Scientist: The target is a YdcF family protein from a Myxococcales bacterium.

Target sequence: MGDPERMTTVVVLGCKVGPTGHLSGAAARRVAKAVEVVRGLSGAVRVVCSGGRAWDGFVEADAFAAALVRLGVPERHIVRERCSMTTIDNARYVAALTCRRGAAGESRGTVVLVTCAWHMPRARAHFAAAGLTVVEAPAQAPLPDRFPGLVAWVRTARELTATLLDEVAR

Starting binder: MERPTEEEREEFIRKAVRFFLLMTAEGYDLDYLEDALLKDLLSGEVDWREFDAEAYSRRVRARSRRRYPRR

A model of the two together, with the target as the first chain:
């Protein structure tokens, strides 16, 4: 990625938050990847925690932001996007945050997108459809003990379902 | 140690999609459903070779609250 802008926008997509607001599993991996990305960047950084679902009263964006702060990301660098309920919403609200107007009309800009590796194809597609240029930063999951493909099969089924539900909602 | 066939993979995926569609129509959150299914499959509580969408849906309904926050 070149550096056409002064500020780098890193977007981390929210997911299930534990019953005490604690992040584990996929959520913890996404936050860890976001920290890795931020630490590898120079210049001004903005981290958008994107996700508005609440789990036992804990909003995804808030829980992710709190975890980033505990891991050393300054709160002033964090934007909480607390309204998204779907991946389509994530893309729309982030595009609005990064919108720039120029001679050729609106430009949505470039984001470093952090989400689980299995979710990245769908998430990237929605972000691209919203006019964003995506630099992928996938969080990898460890392989399961039973056999490597079972987790992938379930996630394929989940993503197919999400795609079908998105098509109906449009 | 058995390797699944491509046909077995496709059949499982179809059944899992059916499960997800059935339960989301009832207002269940897709992230919750995925987590529940992964936990049961990886623990061995559910055998993927014998997975049945309707039977598993009844199991999920019996042990959980029906809904999570949505938009």
């Amino acid at each position: 990625m070149g550096d056409p802008e002064r500020m780098t926008t890193v977007v981390v997509l929210g997911c299930k938050v534990g019953p005490t607001g604690h992040l584990s599993g996929a959520a913890a991996r996404r936050v860890a990847k976001a920290v890795e990305v931020v630490r590898g960047l120079s210049g001004a950084v903005r981290v958008v925690c994107s996700g508005g679902r609440a789990w036992d009263g804990f909003v995804e964006a808030d829980a992710f932001a709190a975890a980033l702060v505990r891991l050393g990301v300054p709160e002033r660098h964090i934007v909480r996007e607390r309204c998204s309920m779907t991946t389509i919403d994530n893309a729309r609200y982030v595009a609005a945050l990064t919108c720039r107007r120029g001679a050729a009309g609106e430009s949505r800009g470039t984001v470093v997108l952090v989400t689980c590796a299995w979710h990245m194809p769908r998430a990237r597609a929605h972000f691209a459809a919203a006019g964003l240029t995506v630099v992928e930063a996938p969080a990898q999951a460890p392989l399961p003990d039973r056999f490597p493909g079972l987790v992938a099969w379930v996630r394929t089924a989940r993503e197919l379902t999400a795609t079908l539900l998105d098509e109906v909602a449009r | 140690m058995e390797r699944p066939t491509e046909e077995e993979r496709e059949e499982f995926i179809r059944k899992a999609v059916r499960f997800f569609l059935l339960m989301t129509a009832e207002g269940y959150d897709l992230d919750y459903l995925e987590d529940a299914l992964l936990k049961d499959l990886l623990s061995g509580e559910v055998d993927w070779r014998e997975f049945d969408a309707e039977a598993y849906s009844r199991r999920v309904r019996a042990r959980s609250r029906r809904r999570y926050p949505r938009r």

Colleague: All structures and binding effects here are predicted; none come from measurements.

Scientist: The first trial is Leu42 to Glu, in the binder's second helix. The leucine packs against target Val151, and its backbone hydrogen-bonds to target Arg146. Would this hurt binding?

Colleague: No, likely no real effect. Glu42 keeps the backbone bond and rests on target Pro144 instead, while binder Leu41 loses target Leu150. The changes may roughly cancel. The starting design remains the template, the running best on which edits are made.

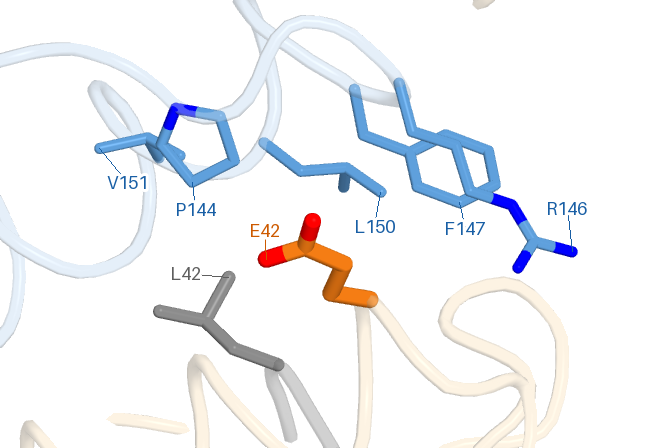
Leu42 to Glu near target Pro144, Arg146 and Val151, with the old side chain gray, the new one orange and target residues blue. Only one of the repeated predictions is pictured each time, with dashes for its possible hydrogen bonds; only those that persist from model to model count as bonds in the text.

Scientist: Next door, binder Leu41 lies against target Leu150. What's the verdict on Leu41 to Tyr?

Colleague: Unfavourable, with weaker predicted binding. Tyrosine still reaches Leu150, but binder Leu42 loses target Val151. The larger ring may disturb its neighbour's fit.

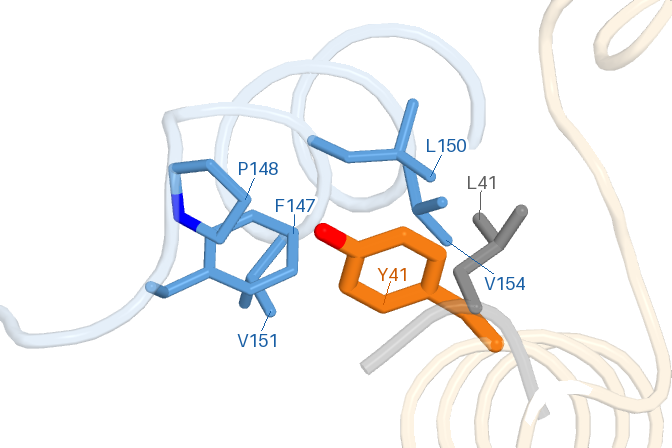
Leu41 to Tyr beside target Leu150 and Val151.

Scientist: In the binder's first helix, Phe20 packs on target Ala157, Arg158 and Thr161. Its loop residue Asp29 forms a salt bridge with target Arg53 and touches Trp55. How do Phe20 to Ile and Asp29 to Met together change binding?

Colleague: They're predicted to erode it. Ile20 keeps the same partners, but Met29 finds no lasting contact, and binder Leu30 loses target Arg158. The missing charge pair is a plausible cause, though the edits can't be separated.

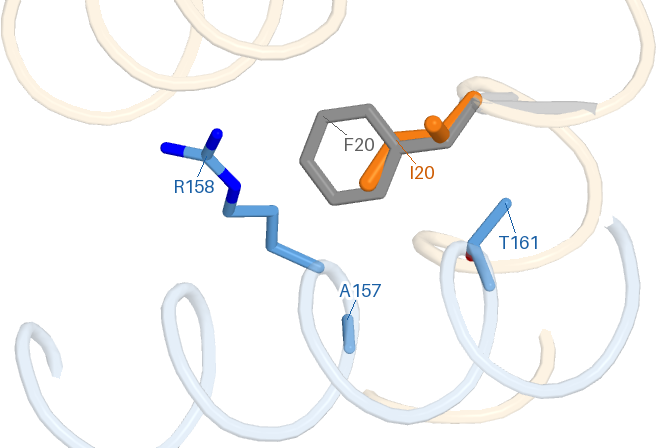
Phe20 to Ile, overlaid near target Ala157, Arg158 and Thr161.

Scientist: Would Phe20 to Tyr alone, against those same target residues, hurt binding?

Colleague: No, the prediction is about level. The pose shifts, and tyrosine keeps the packing while hydrogen-bonding to the backbone of target Val154. That bond may only repay the cost of taking a hydroxyl out of water. The template stands.

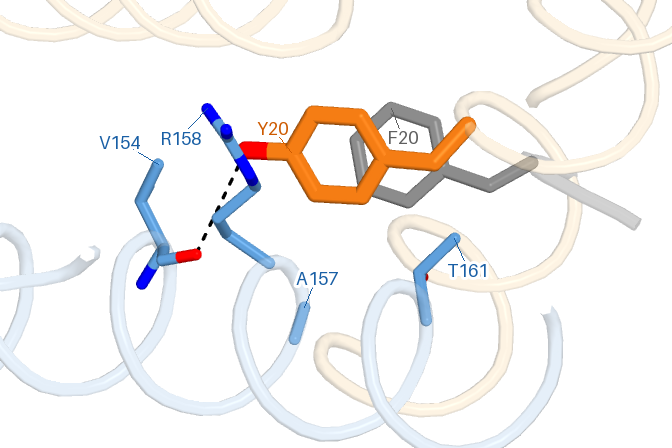
Phe20 to Tyr among target Val154, Ala157, Arg158 and Thr161.

Scientist: Binder Leu37, in the second helix, sits against target Val154. What's the verdict on Leu37 to Trp?

Colleague: Unfavourable: modelled binding weakens. Despite its size, tryptophan only grazes Val154. The rigid ring probably can't settle where leucine fits.

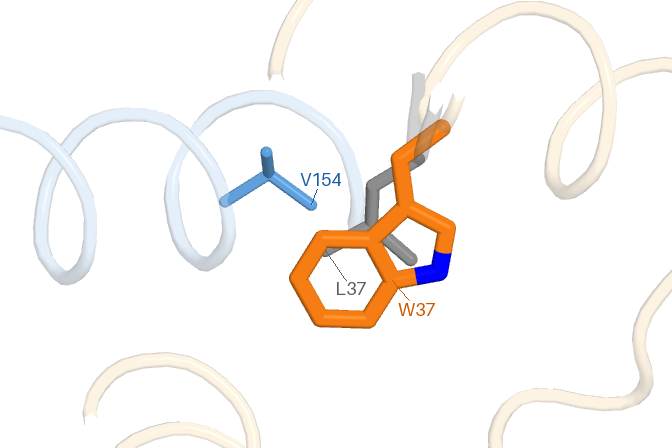
Leu37 to Trp beside target Val154.

Scientist: Binder Lys39, on the same helix, has no steady partner on the target. How does Lys39 to Asp change binding?

Colleague: It boosts predicted binding, and this becomes the template. Asp39 packs against target Lys16 and Ala26, forming a salt bridge with the first and a hydrogen bond to the backbone of the second. The pose shifts: binder Asp31 pairs with target Arg122, binder Tyr32 meets target Arg53, and binder Asp29 trades target Trp55 for Thr86. An acid likely suits this positively charged neighbourhood better than a lysine does.

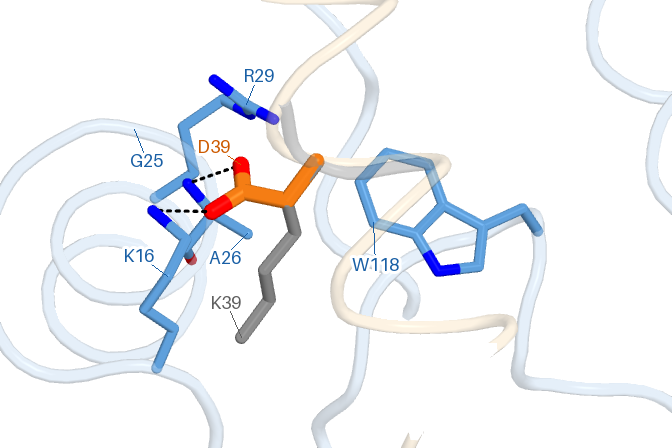
Lys39 to Asp, overlaid near target Lys16, Ala26 and Arg29.

Scientist: In this template, binder Leu42 packs on target Trp118 and Val151. Would Leu42 to Glu hurt here?

Colleague: Yes, it's predicted to hurt. Glu42 bridges to target Arg29 but gives up both packing partners. Binder Ala36 gains target Trp55, while binder Arg63 loses target Lys16. In this setting, the charge pair apparently doesn't repay the lost packing.

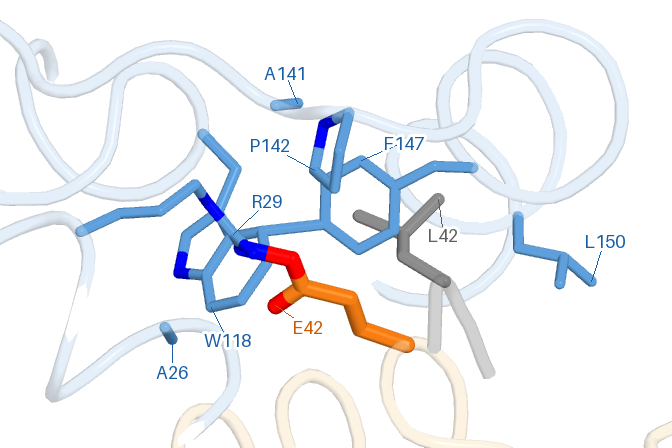
Leu42 to Glu near target Arg29 and Trp118.

Scientist: In the second helix, binder Leu30 touches target Arg158, Thr161 and Ala162, and binder Leu38 touches target Trp118, Val151 and Val154. What's the verdict on Leu30 to Phe with Leu38 to Met?

Colleague: Unfavourable, with weaker binding expected. Both keep their partners, and binder Glu34 gains a salt bridge with target Arg122, but binder Asp39 and Arg63 lose target Lys16. Either new shape might be nudging the helix out of place.

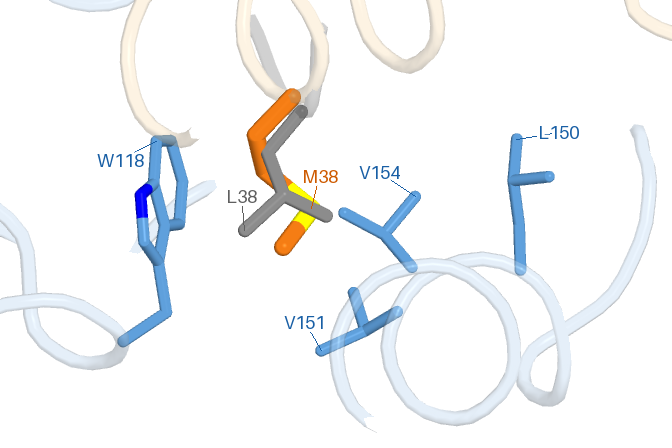
Leu38 to Met among target Trp118, Val151 and Val154.

Scientist: Arg70, in the binder's tail, makes no lasting contact with the target. How does Arg70 to Asp change binding?

Colleague: It leaves predicted binding about as is, and isn't kept. Asp70 finds no partner either, so the charge is probably too remote to matter.

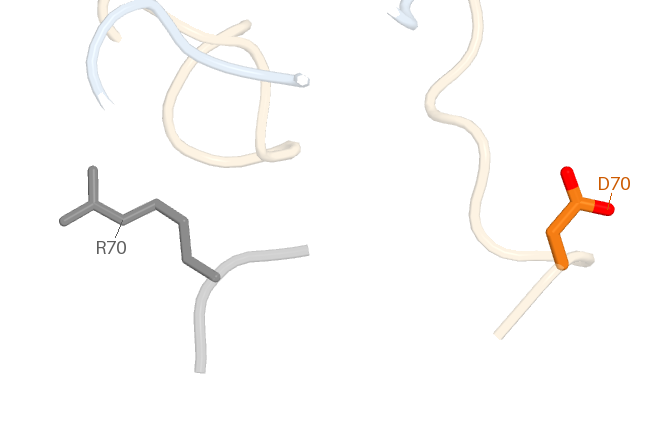
Arg70 to Asp, overlaid, with no target residue near enough to draw.

Scientist: Binder Asp31, early in the second helix, has that salt bridge with target Arg122. Would Asp31 to Ile hurt?

Colleague: Yes, binding is expected to weaken. Isoleucine holds no steady contact, and binder Asp39 also loses target Lys16 and its bond to Ala26. The acid seems to help seat the whole helix.

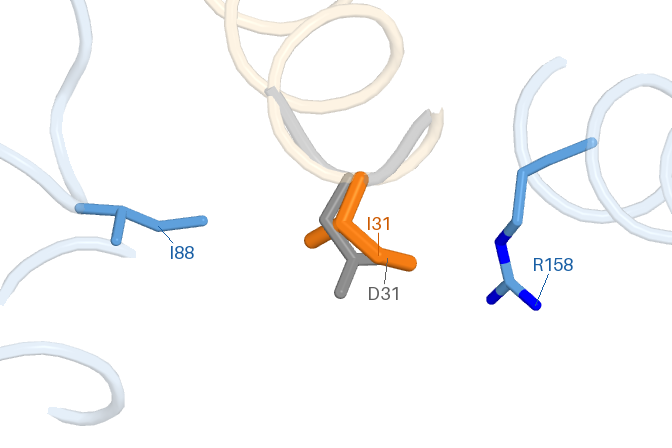
Asp31 to Ile, overlaid near target Ile88 and Arg158.

Scientist: Binder Arg66, in the tail, only brushes target Arg53 and Met85. What's the verdict on Arg66 to Trp?

Colleague: Unfavourable, by the prediction. Tryptophan packs against both, but binder Asp39 and Arg63 lose target Lys16. The local gain may come at the expense of a more useful contact.

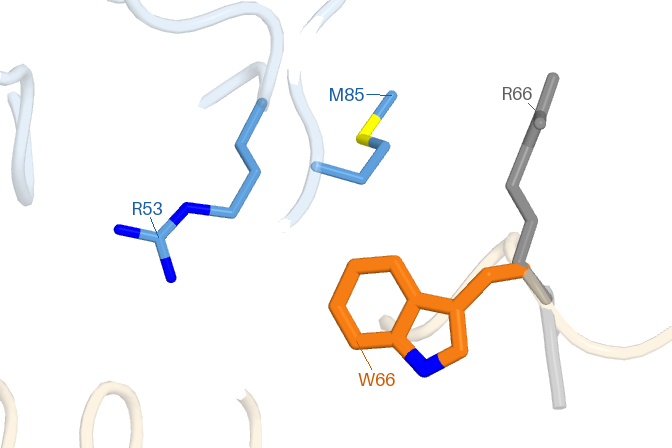
Arg66 to Trp, overlaid beside target Arg53 and Met85.

Scientist: Binder Ala36, midway along the second helix, just reaches target Trp55. How does Ala36 to Val change binding?

Colleague: It boosts predicted binding greatly, giving a new template. Valine packs against Trp55, probably filling a gap that alanine leaves. Binder Tyr32 gains a hydrogen bond to that same tryptophan, binder Asp31 gains one to target His126, and binder Tyr28 settles on target Arg53. Binder Asp39 does lose its packing on target Lys16.

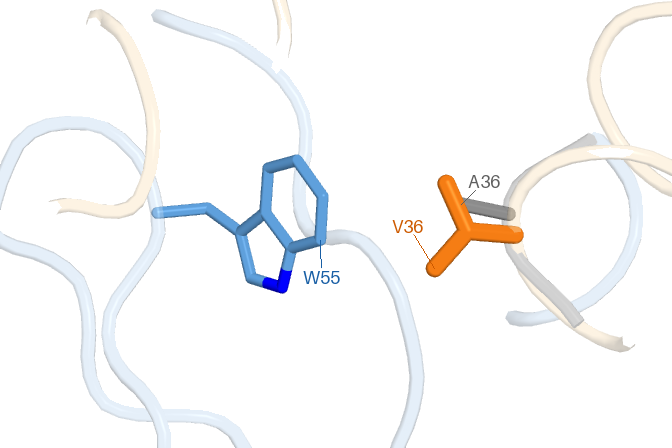
Ala36 to Val beside target Trp55.

Scientist: Binder Asp40, in the second helix, now pairs with target Lys16, and binder Arg66 rests against the like-charged target Arg53. Would Asp40 to Phe with Arg66 to Asp hurt?

Colleague: Yes, the predicted loss is large. Neither new residue keeps a steady contact, and the pose shifts. Binder Glu34 gains a salt bridge with target Arg158, but binder Tyr28, Asp29 and Asp31 lose their packing on target Arg53, Thr86 and Arg122, respectively. Losing the Lys16 pairing may matter, though either edit could be responsible.

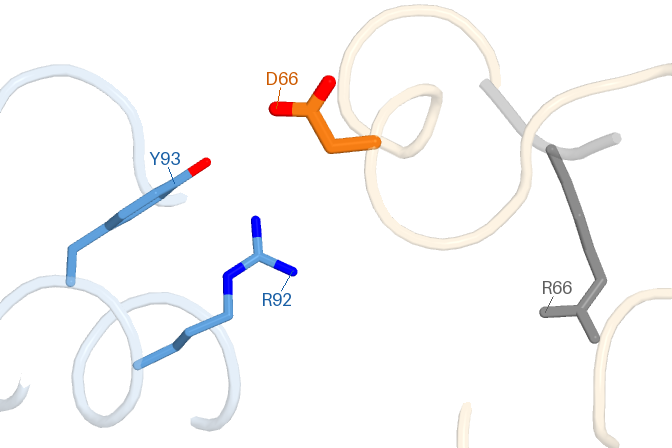
Arg66 to Asp, overlaid near target Arg92 and Tyr93.

Scientist: Binder Asp29 touches target Thr86. Binder Glu34, in the second helix, bridges to target Arg122 and packs on Arg158. What's the verdict on Asp29 to Glu with Glu34 to Arg?

Colleague: Strongly unfavourable in the prediction, and the binder can't be placed reliably, so its new contacts are unknown. An arginine facing the target's arginines would plausibly be repelled, but the longer acid at 29 could contribute too.

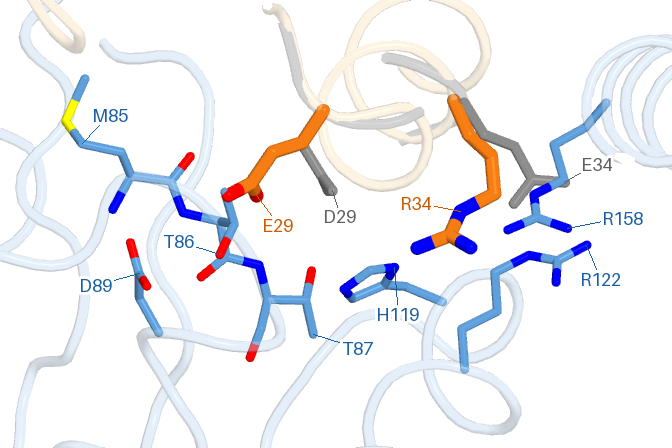
Glu34 to Arg and Asp29 to Glu, laid onto the earlier pose near target Thr86, Arg122 and Arg158.

Scientist: Arg63, in the binder's third helix, packs on target Trp55 and Asp56. It has a salt bridge and a backbone-to-backbone hydrogen bond with Asp56, and it bonds to the backbone of target Val17. It also sits near the positive target Lys16. How does Arg63 to Asp change binding?

Colleague: It erodes predicted binding severely. Asp63 pairs with Lys16 but loses everything else, and binder Tyr28 and Asp31 lose contacts too. Arginine's reach and hydrogen bonds seem worth much more than relief from a nearby like charge.

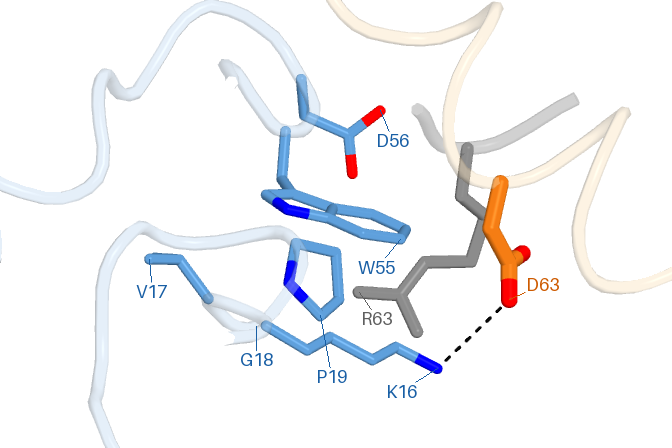
Arg63 to Asp near target Lys16, Val17, Trp55 and Asp56.

Scientist: Binder Asp35, in the second helix, bridges to target Arg30 and packs on Trp118 and His119. Would Asp35 to Leu hurt, combined with Arg63 to Gln at the site we just discussed?

Colleague: Yes, it's predicted to hurt a great deal. Leu35 keeps the packing without the salt bridge. Gln63 hydrogen-bonds to target Lys16 and keeps its packing and the backbone bond to Asp56, but loses the Asp56 salt bridge and the Val17 bond. Binder Glu34 gains bridges to target Arg155 and Arg158, while binder Glu45 loses target Lys16. The lost charge pairs probably matter, though their shares are unclear.

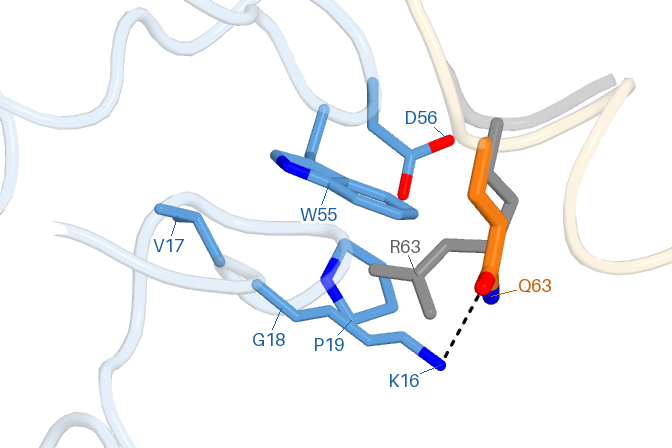
Arg63 to Gln near target Lys16, Val17, Trp55 and Asp56.

Scientist: And what's the verdict on Asp35 to Tyr alone, at that spot by target Arg30, Trp118 and His119?

Colleague: Unfavourable, with much weaker predicted binding. Tyrosine leaves all of them for target Ala26, and binder Tyr28, Asp29 and Asp31 lose packing. Together with the leucine variant, this suggests the site needs a compact acid.

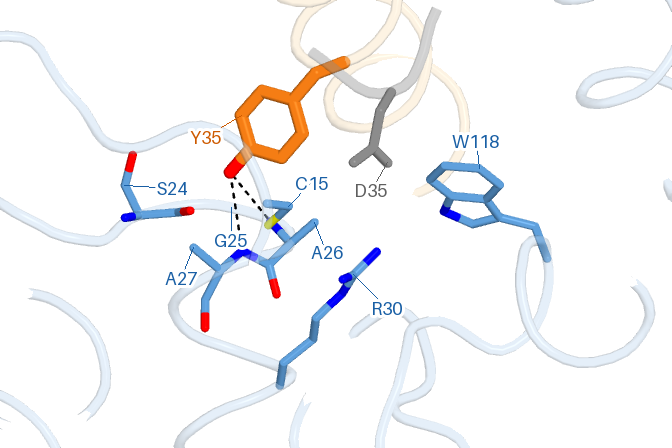
Asp35 to Tyr near target Ala26, Arg30 and Trp118.

Scientist: Binder Leu42 now packs on target Pro142 and Val151, while Ser57, in the binder's third helix, has no steady target contact. How do Leu42 to Glu and Ser57 to Glu together change binding?

Colleague: They boost predicted binding, and both are kept. Glu42 bridges to target Arg29 and packs on Trp118 and Leu143, while Glu57 has no lasting partner. Leu42 to Glu alone was neutral on one template and harmful on another, so having the bridge and the packing together may be the difference. But Glu57 could help indirectly, and neither edit can take sole credit.

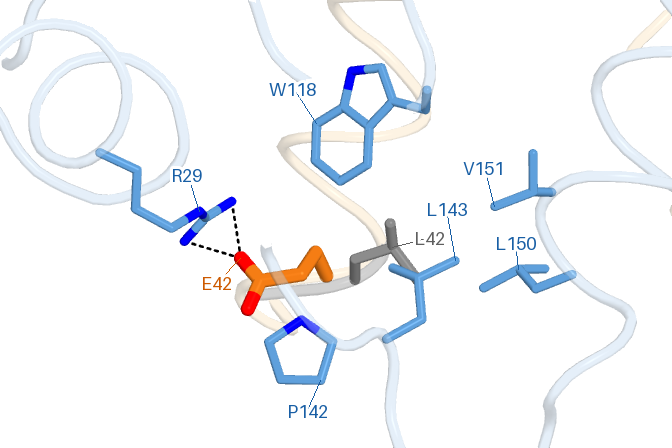
Leu42 to Glu among target Arg29, Trp118 and Leu143.

Scientist: Which design is best overall?

Colleague: That last one, carrying Ala36 to Val, Lys39 to Asp, Leu42 to Glu and Ser57 to Glu. It is predicted to bind far better than the start, with a confidently modelled interface.

Final binder: MERPTEEEREEFIRKAVRFFLLMTAEGYDLDYLEDVLLDDLESGEVDWREFDAEAYERRVRARSRRRYPRR

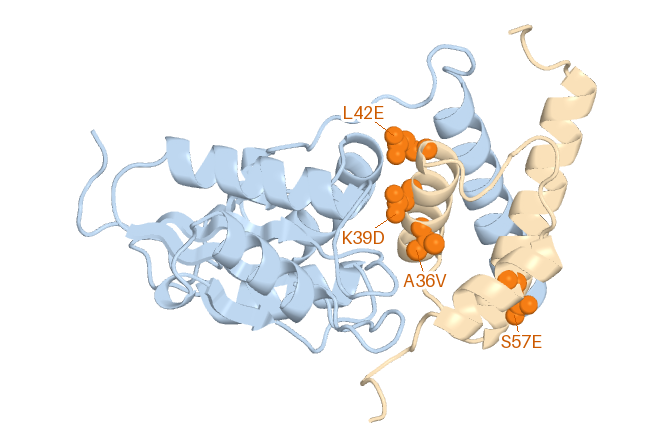
The final complex, with the target pale blue, the binder pale orange and side chains that differ from the start as orange spheres.

Scientist: So what does this target want from a binder?

Colleague: The predictions favour hydrophobic packing alongside well-placed acids. Binder Phe12, Ile13, Val17, Phe20, Leu21, Leu30, Leu37, Leu38, Leu41 and Trp48 cover the target's helical stretch from Leu150 to Leu165, though several of them were never varied. Leucine is preferred to a bulky ring at binder positions 37 and 41, while 20 tolerates tyrosine.

Along the binder's second helix, they favour acids facing the target's positive residues: Asp31 and Glu34 at target Arg122 and Arg158, Asp35 at target Arg30, and Asp39 and Asp40 at target Lys16. The evidence is clearest for 31, 35 and 39, which were edited singly. Glutamate at 42, facing target Arg29, depends on context. Around target Trp55, they favour valine at binder position 36, with binder Tyr32 beside it and Arg63 reaching target Asp56.

They disfavour swapping those acids for hydrophobic or positive side chains, adding a large ring just to gain contact, and giving up a well-connected residue like binder Arg63 for a single new salt bridge.